Edits to a minibinder against pyruvate synthase subunit PorC

The target was pyruvate synthase subunit PorC from Bacillota.

Target sequence: MMDKVLLAGFGGQGVMFIGKILAYSGMLGSREICWIPSYGPEMRGGTANCSVIIADEEIHSPVIELADAGIVLNQPSYEKFLPRIKPGGVLVVNSSIIDLGAGRQDIEIIPVPASDIANQIGNPSLANMVCLGALLDKLTLLDMASVEKALDAVVGKKKPELYGLNVTAIKRGMGN

Starting binder: QRIGIRVTSRPVGGQAVPSFVLERDGRPVLISTYLYRDTPEDRARVARRRAELEALAARGELDRAADLMLQ

Predicted structure:
Amino acid sequence: MMDKVLLAGFGGQGVMFIGKILAYSGMLGSREICWIPSYGPEMRGGTANCSVIIADEEIHSPVIELADAGIVLNQPSYEKFLPRIKPGGVLVVNSSIIDLGAGRQDIEIIPVPASDIANQIGNPSLANMVCLGALLDKLTLLDMASVEKALDAVVGKKKPELYGLNVTAIKRGMGN
Amino acid sequence: QRIGIRVTSRPVGGQAVPSFVLERDGRPVLISTYLYRDTPEDRARVARRRAELEALAARGELDRAADLMLQ
């Protein structure tokens, strides 16, 4: 099995952090992971993106032509990456700041008011984690327990309040 | 537990580009593919990153090697 995930937004740190958590979650679950950071370094002040492949079998190519799933955090990323989701795939969209337009009828678009939810939690930087929560049960090789372990490894002991905020944000995205 | 690092070429958009492969007990756990231009500066950066990863792998520091690869 294989989950091919595209992640895009502004600021890099929020997008790359989703990718880092997915990668660590997979590694802790003995998955093979392929990580591909941003393709447009001149776009650092604009759109940032990365790709993560999570597999329980050998990964033969790092290229994602059409992804199984994605997260887009802003309008330019939505416009650029909407065509990159396979028919029958899933795209989580930060609907607080994205106009869906006509969308696509051949994929599942999950609008999540992630920026609004992050503000309600009291930390606007958590919109990325809210979106991850909305995606998580659409992935076949990860679960919330592996994500919590990854967050603990990356953030937990150094910044326990931030760990708790990230977990809260993910749970809100899962529909809690 | 044996931690290893190697460099391989993998296709990205139809082009072969270098990838770092972090292994645990001979099995790939993390593959990181960076888009590099093939310049002396990029080759030097790849060589330096490889040396850092090899040192971490030799010390069994899987998590720190993964952190460096995901950065």
């Amino acid at each position: 099995m294989m989950d091919k995930v595209l992640l895009a937004g502004f600021g890099g740190q929020g997008v790359m952090f989703i990718g880092k958590i997915l990668a660590y979650s997979g590694m802790l679950g003995s998955r093979e992971i392929c990580w591909i950071p941003s393709y447009g370094p001149e776009m650092r002040g604009g759109t940032a993106n990365c790709s993560v492949i999570i597999a329980d079998e050998e990964i033969h190519s790092p290229v994602i032509e059409l992804a199984d799933a994605g997260i887009v955090l802003n309008q330019p990323s939505y416009e650029k990456f909407l065509p990159r989701i396979k028919p029958g795939g899933v795209l989580v969209v930060n609907s607080s700041i994205i106009d869906l337009g006509a969308g696509r009828q051949d994929i599942e678009i999950i609008p999540v008011p992630a920026s609004d939810i992050a503000n309600q939690i009291g930390n606007p930087s958590l919109a990325n984690m809210v979106c991850l929560g909305a995606l998580l049960d659409k992935l076949t090789l990860l679960d919330m327990a592996s994500v919590e372990k990854a967050l603990d490894a990356v953030v937990g002991k150094k910044k326990p309040e931030l760990y708790g905020l990230n977990v809260t944000a993910i749970k809100r995205g899962m529909g809690n | 537990q044996r931690i290893g690092i190697r460099v391989t070429s993998r296709p990205v958009g139809g082009q072969a580009v270098p990838s770092f492969v972090l292994e645990r007990d001979g099995r790939p756990v993390l593959i990181s593919t960076y888009l590099y231009r093939d310049t002396p500066e990029d080759r030097a950066r790849v060589a330096r990153r490889r040396a850092e990863l090899e040192a971490l792998a030799a010390r069994g520091e899987l998590d720190r090697a993964a952190d460096l690869m995901l950065q």

All structures and binding effects described here were predicted by computation, not measured.

Trial 1. V12P, P28S, L30Q and I31V were made together. Binder V12 grazed target V63, while in the binder's third strand P28 lay against target E32, L30 against M27 and I33, and I31 against C34, its backbone hydrogen-bonded to I33 and W35. With these edits, the binder was predicted to bind far more loosely. No reliable pose emerged. Putting polar glutamine on a hydrophobic patch may have contributed.

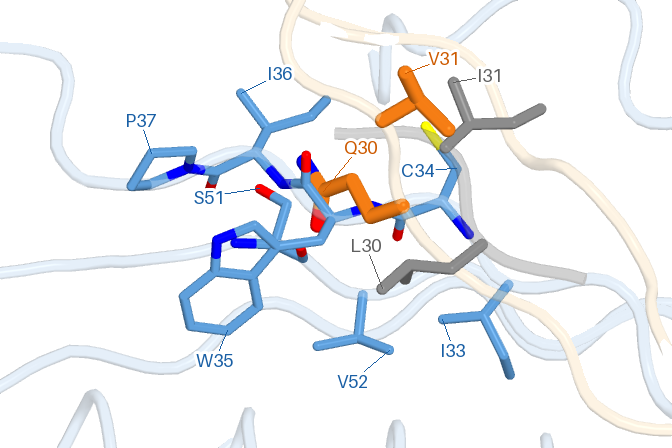
I31V and L30Q overlaid on the earlier pose near target I33, C34 and W35, with old side chains gray, new ones orange and target residues blue. Here and below, any dashes link polar atoms that lie close in one sampled model; the text counts only contacts that most of the models share.

Trial 2. Next came R24Q, D63M and L70E. Binder R24 brushed target M27 and S30; in the second helix, D63 made a backbone hydrogen bond to target Y24, and L70 nestled among K20, A23, Y24 and W35. Grafting these onto the parent sequence greatly loosened its predicted grip. The complex could not be modelled confidently, perhaps because a carboxylate suited leucine's largely nonpolar site poorly.

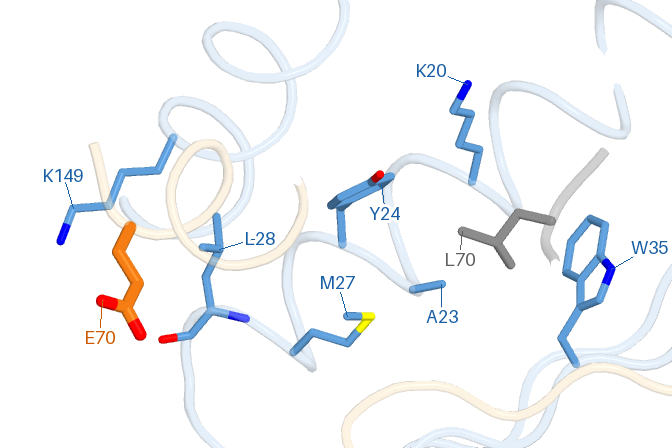
L70E overlaid on the earlier pose, near target K20, A23, Y24 and W35.

Trial 3. R24Q was combined with S32D and L70F, changing the same arginine and leucine and a third-strand serine that skimmed target W35. The set was expected to weaken binding severely. Again there was no dependable pose. Crowding by phenylalanine or a charge beside the tryptophan could have been responsible, as could the recurring R24Q.

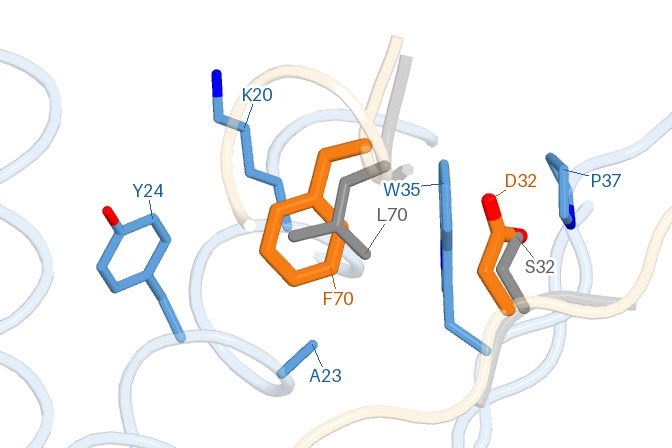
L70F and S32D with target K20, A23, Y24, W35 and P37.

Trial 4. P28L replaced the third-strand proline resting on target E32. With it engineered in, the target was predicted to find the binder a looser partner. No convincing pose remained to explain why.

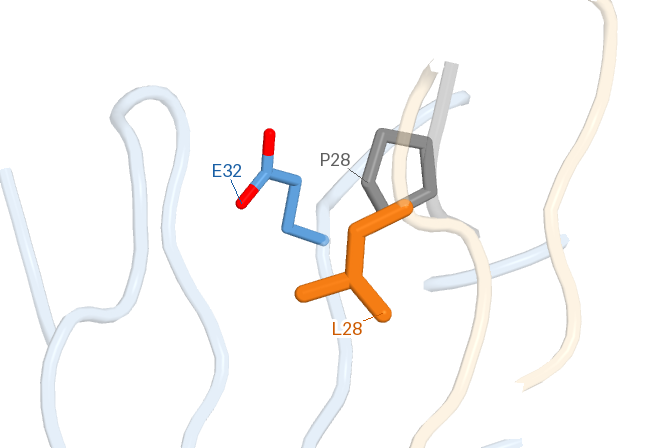
P28L beside target E32.

Trial 5. D67E lengthened a second-helix aspartate that formed a salt bridge with target K20 and hydrogen bonds with Y24. Against the parent sequence, it likely tied on predicted binding and was not kept. Only the backbone hydrogen bond to Y24 survived, suggesting that the salt bridge mattered little.

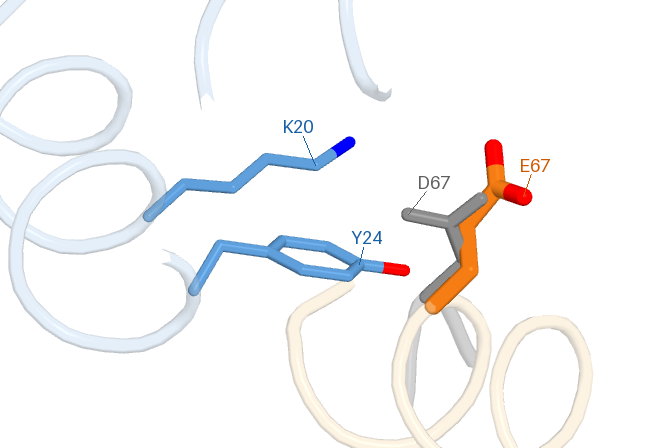
D67E with target K20 and Y24.

Trial 6. V29G removed the side chain from a third-strand residue whose backbone paired with target I33. The variant was predicted to bind more loosely. The pairing held, and binder L62 and D63 gained contacts with target M27 and Y24 respectively, but binder P28 left E32, and D67 and L70 each lost a contact with Y24. Glycine, a poor strand former, probably made this edge too flexible.

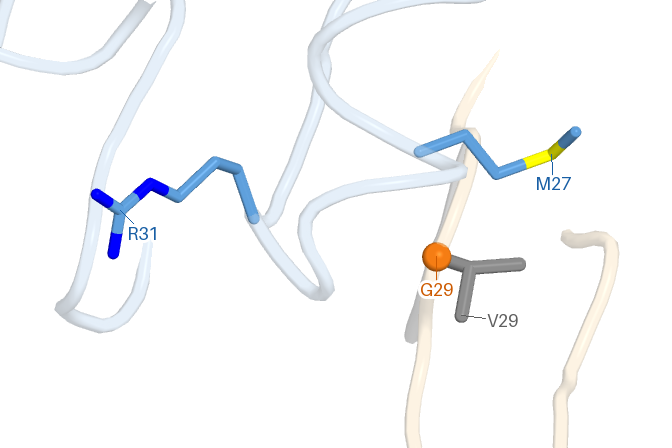
V29G near target M27 and R31.

Trial 7. L62F changed a second-helix leucine with no lasting target contact. Grafting it in improved the predicted grip, and the variant became the parent sequence. F62 just reached target M27, and binder M69 gained a backbone hydrogen bond to W35. The larger ring may have settled the helix against the target, although its direct contact was slight.

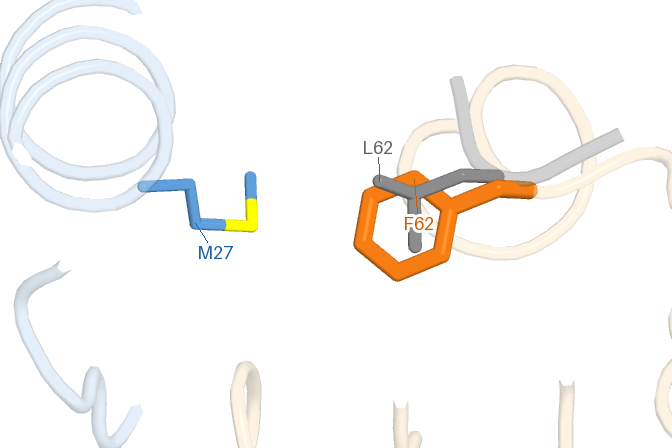
L62F beside target M27.

Trial 8. I5Y, G14P, Q15E and P28V were tried together. Binder I5, in the first strand, and G14 and Q15, in the following loop, had no steady target contacts; P28 rested on target E32. The combination was expected to improve binding and was carried forward. E15 hydrogen-bonded to target S61 and lay against V63, P14 grazed H60 and S61, V28 kept the E32 contact, and Y5 made none. Binder V17 gained packing on target P62 and binder S32 on W35, while binder R10 lost H60 and P62, and V12 lost V63. A stiffer, better-placed loop was a plausible cause, though no edit was isolated.

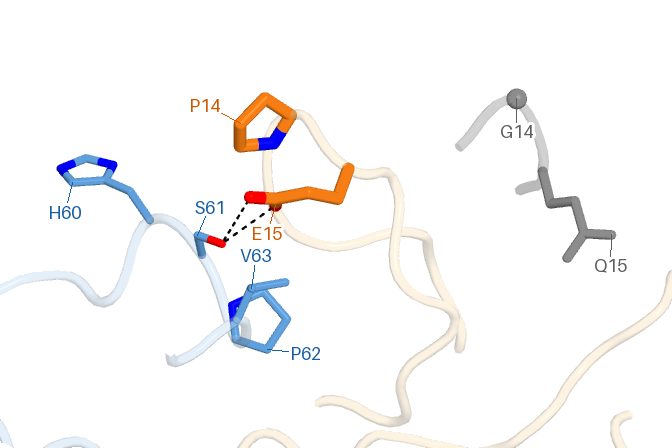
Q15E and G14P near target H60, S61, P62 and V63, with the old binder overlaid on the new pose.

Trial 9. R27T, I31M, S32V and T33F all fell in the third strand. Binder R27 had no steady contact, I31 paired with target I33 and W35 and touched C34, S32 lay on W35, and T33 paired with W35 and touched P62. The target was predicted to find this variant a far looser partner. It had no reliable pose, possibly because the larger side chains obstructed strand pairing.

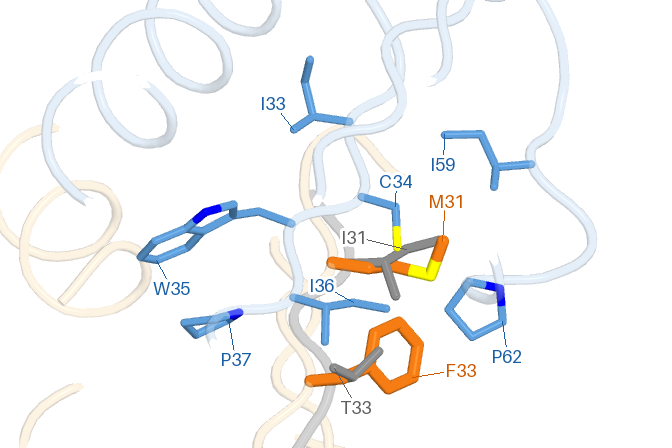
T33F and I31M near target I33, C34, W35, I36 and P62.

Trial 10. P14D replaced the loop proline that grazed target H60 and S61. Against the parent sequence, it likely lost heavily on predicted binding. D14 made no steady contact, binder E15 let go of target S61 and V63, and binder V17 left P62, although binder Y34 gained P37. Proline had probably held the loop in a shape that presented its neighbours to the target.

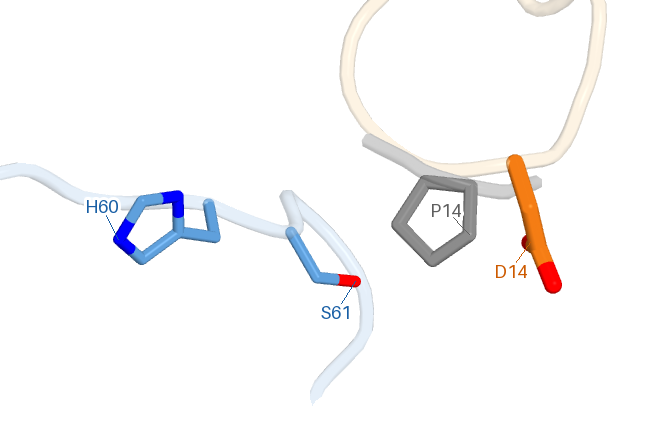
P14D with target H60 and S61.

Trial 11. L35P altered the loop after the third strand, where leucine lay against target Y39. Once it was adopted, the binder was predicted to bind more tightly, and this became the parent sequence. P35 kept the same contact. Proline rings sit well on aromatic faces and restrain the backbone, and either property could have helped.

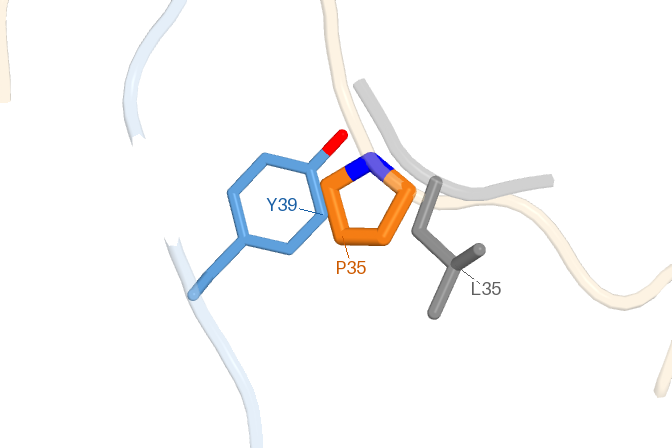
L35P beside target Y39.

Trial 12. P14E, R27E and V28P changed the proline near target H60 and S61, an arginine brushing S30, and the valine on E32. Grafting them in greatly loosened the predicted grip. Neither glutamate made a steady contact, and P28 only grazed E32. As in trial 10, an acid had displaced the loop proline, though the accompanying edits prevented singling it out.

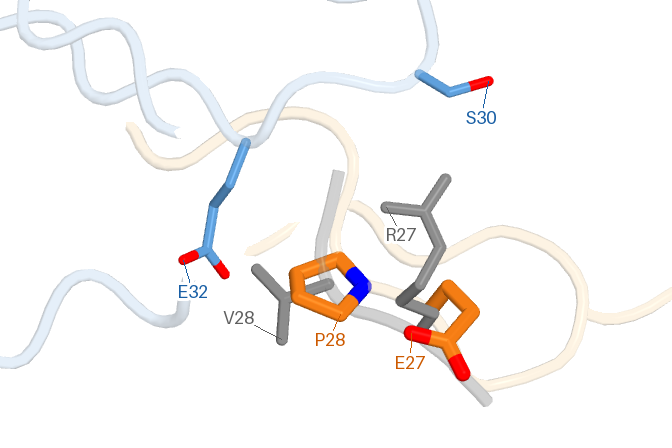
V28P and R27E with target S30 and E32.

Trial 13. T33S took a methyl group from the third-strand threonine that hydrogen-bonded to target W35 and touched P62. It was expected to weaken binding. Serine kept the backbone pairing and touched target I36, but lost P62 and the side-chain hydrogen bond to the W35 backbone; binder S32 also slipped off W35. The methyl probably both supplied packing and oriented the hydroxyl.

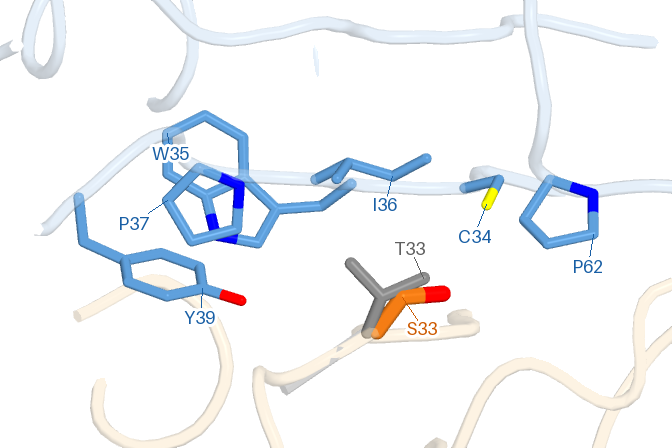
T33S near target W35, I36 and P62.

Trial 14. L70K replaced the helix leucine lying against target A23, Y24 and W35. The target was predicted to find the result a much looser partner. Lysine retained A23 and W35, adding a backbone hydrogen bond to the latter, but lost Y24, while binder D67 lost its bonds to K20 and Y24. A positive charge near target K20, with less hydrophobic bulk, plausibly unseated the helix.

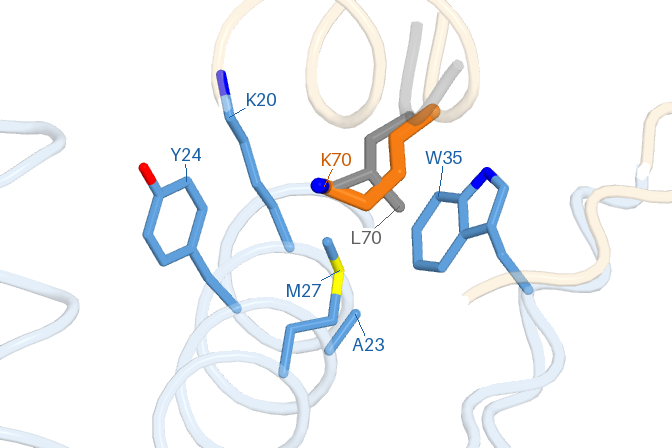
L70K among target K20, A23, Y24, M27 and W35.

Trial 15. S32W, Y34V, P35W and L70E were combined. Binder S32 lay on target W35, Y34 had no steady contact, P35 rested on Y39, and L70 sat among A23, Y24 and W35. Against the parent sequence, the set likely lost by a wide margin in predicted binding. No trustworthy pose was found. Two bulky tryptophans and a charge in the leucine's site were all possible causes.

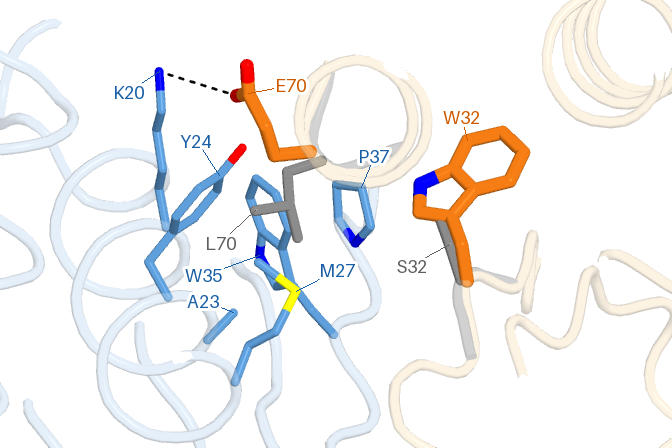
L70E and S32W near target K20, A23, Y24, W35 and P37.

Trial 16. V12I, S32Q, Y34H and P35L came next. Binder V12 touched target P62, S32 touched W35 and P35 touched Y39, while Y34 had no steady partner. The variant was predicted to bind more loosely. I12 and Q32 kept their contacts, H34 made none, and binder M69 gained a backbone hydrogen bond to W35, but L35 only skimmed Y39. Undoing the edit of trial 11 probably accounted for some of the loss.

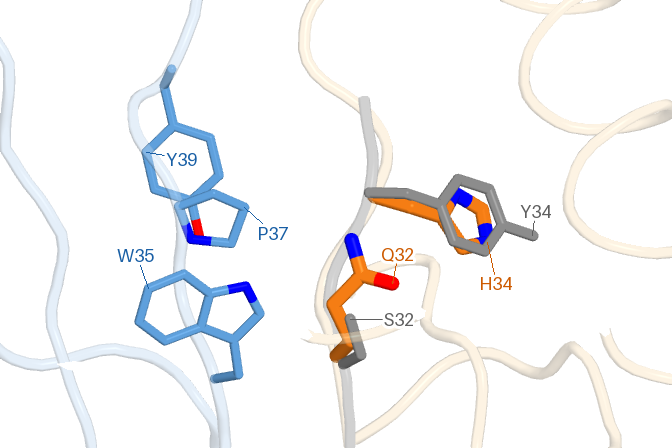
S32Q and Y34H near target W35, P37 and Y39.

Trial 17. G4D, S19A and R37P changed two loop residues and a second-strand serine, none in steady contact with the target. Grafting them in improved the predicted grip, and they were kept. The new residues made no steady contacts either, so the interface did not explain the gain; an effect on the binder's own fold was possible.

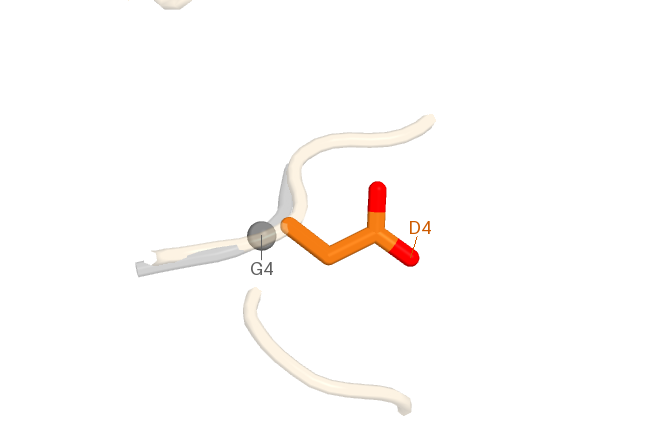
G4D, with no target residue close enough to be drawn.

The best design was that of trial 17, carrying G4D, I5Y, G14P, Q15E, S19A, P28V, L35P, R37P and L62F. Its interface was modelled confidently, and it was predicted to bind far better than the starting binder.

Final binder: QRIDYRVTSRPVGPEAVPAFVLERDGRVVLISTYPYPDTPEDRARVARRRAELEALAARGEFDRAADLMLQ

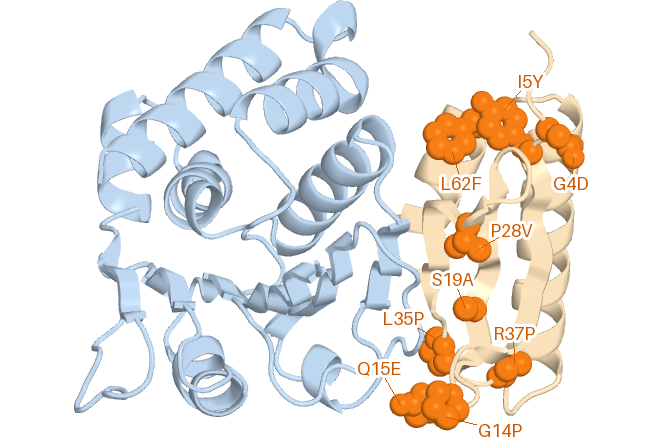
The final complex, with the target pale blue, the binder pale orange and side chains that differ from the start as orange spheres.

The predictions favored a binder strand paired with target I33 and W35 through the backbones of binder positions 29, 31 and 33. Strand-forming side chains suited this edge: valine over glycine at 29, and threonine over serine at 33, where it also reached target P62. Binder L30 and I31 supplied hydrophobic packing on target M27, I33 and C34, though neither was tested alone.

Alongside the strand, the models favored leucine at binder position 70, against target K20, A23, Y24 and W35, and phenylalanine over leucine at 62. The salt bridge from binder D67 appeared dispensable. In the loops, they favored proline at 35, on target Y39, and at 14, where it seemed to position binder E15 against target S61 and V63 and binder V17 against P62.

The predictions argued against charge at binder position 70, acids in place of P14, and leucine in place of proline at 28. Bulky replacements at 32 and 33 also fared poorly, although only in combination with other edits.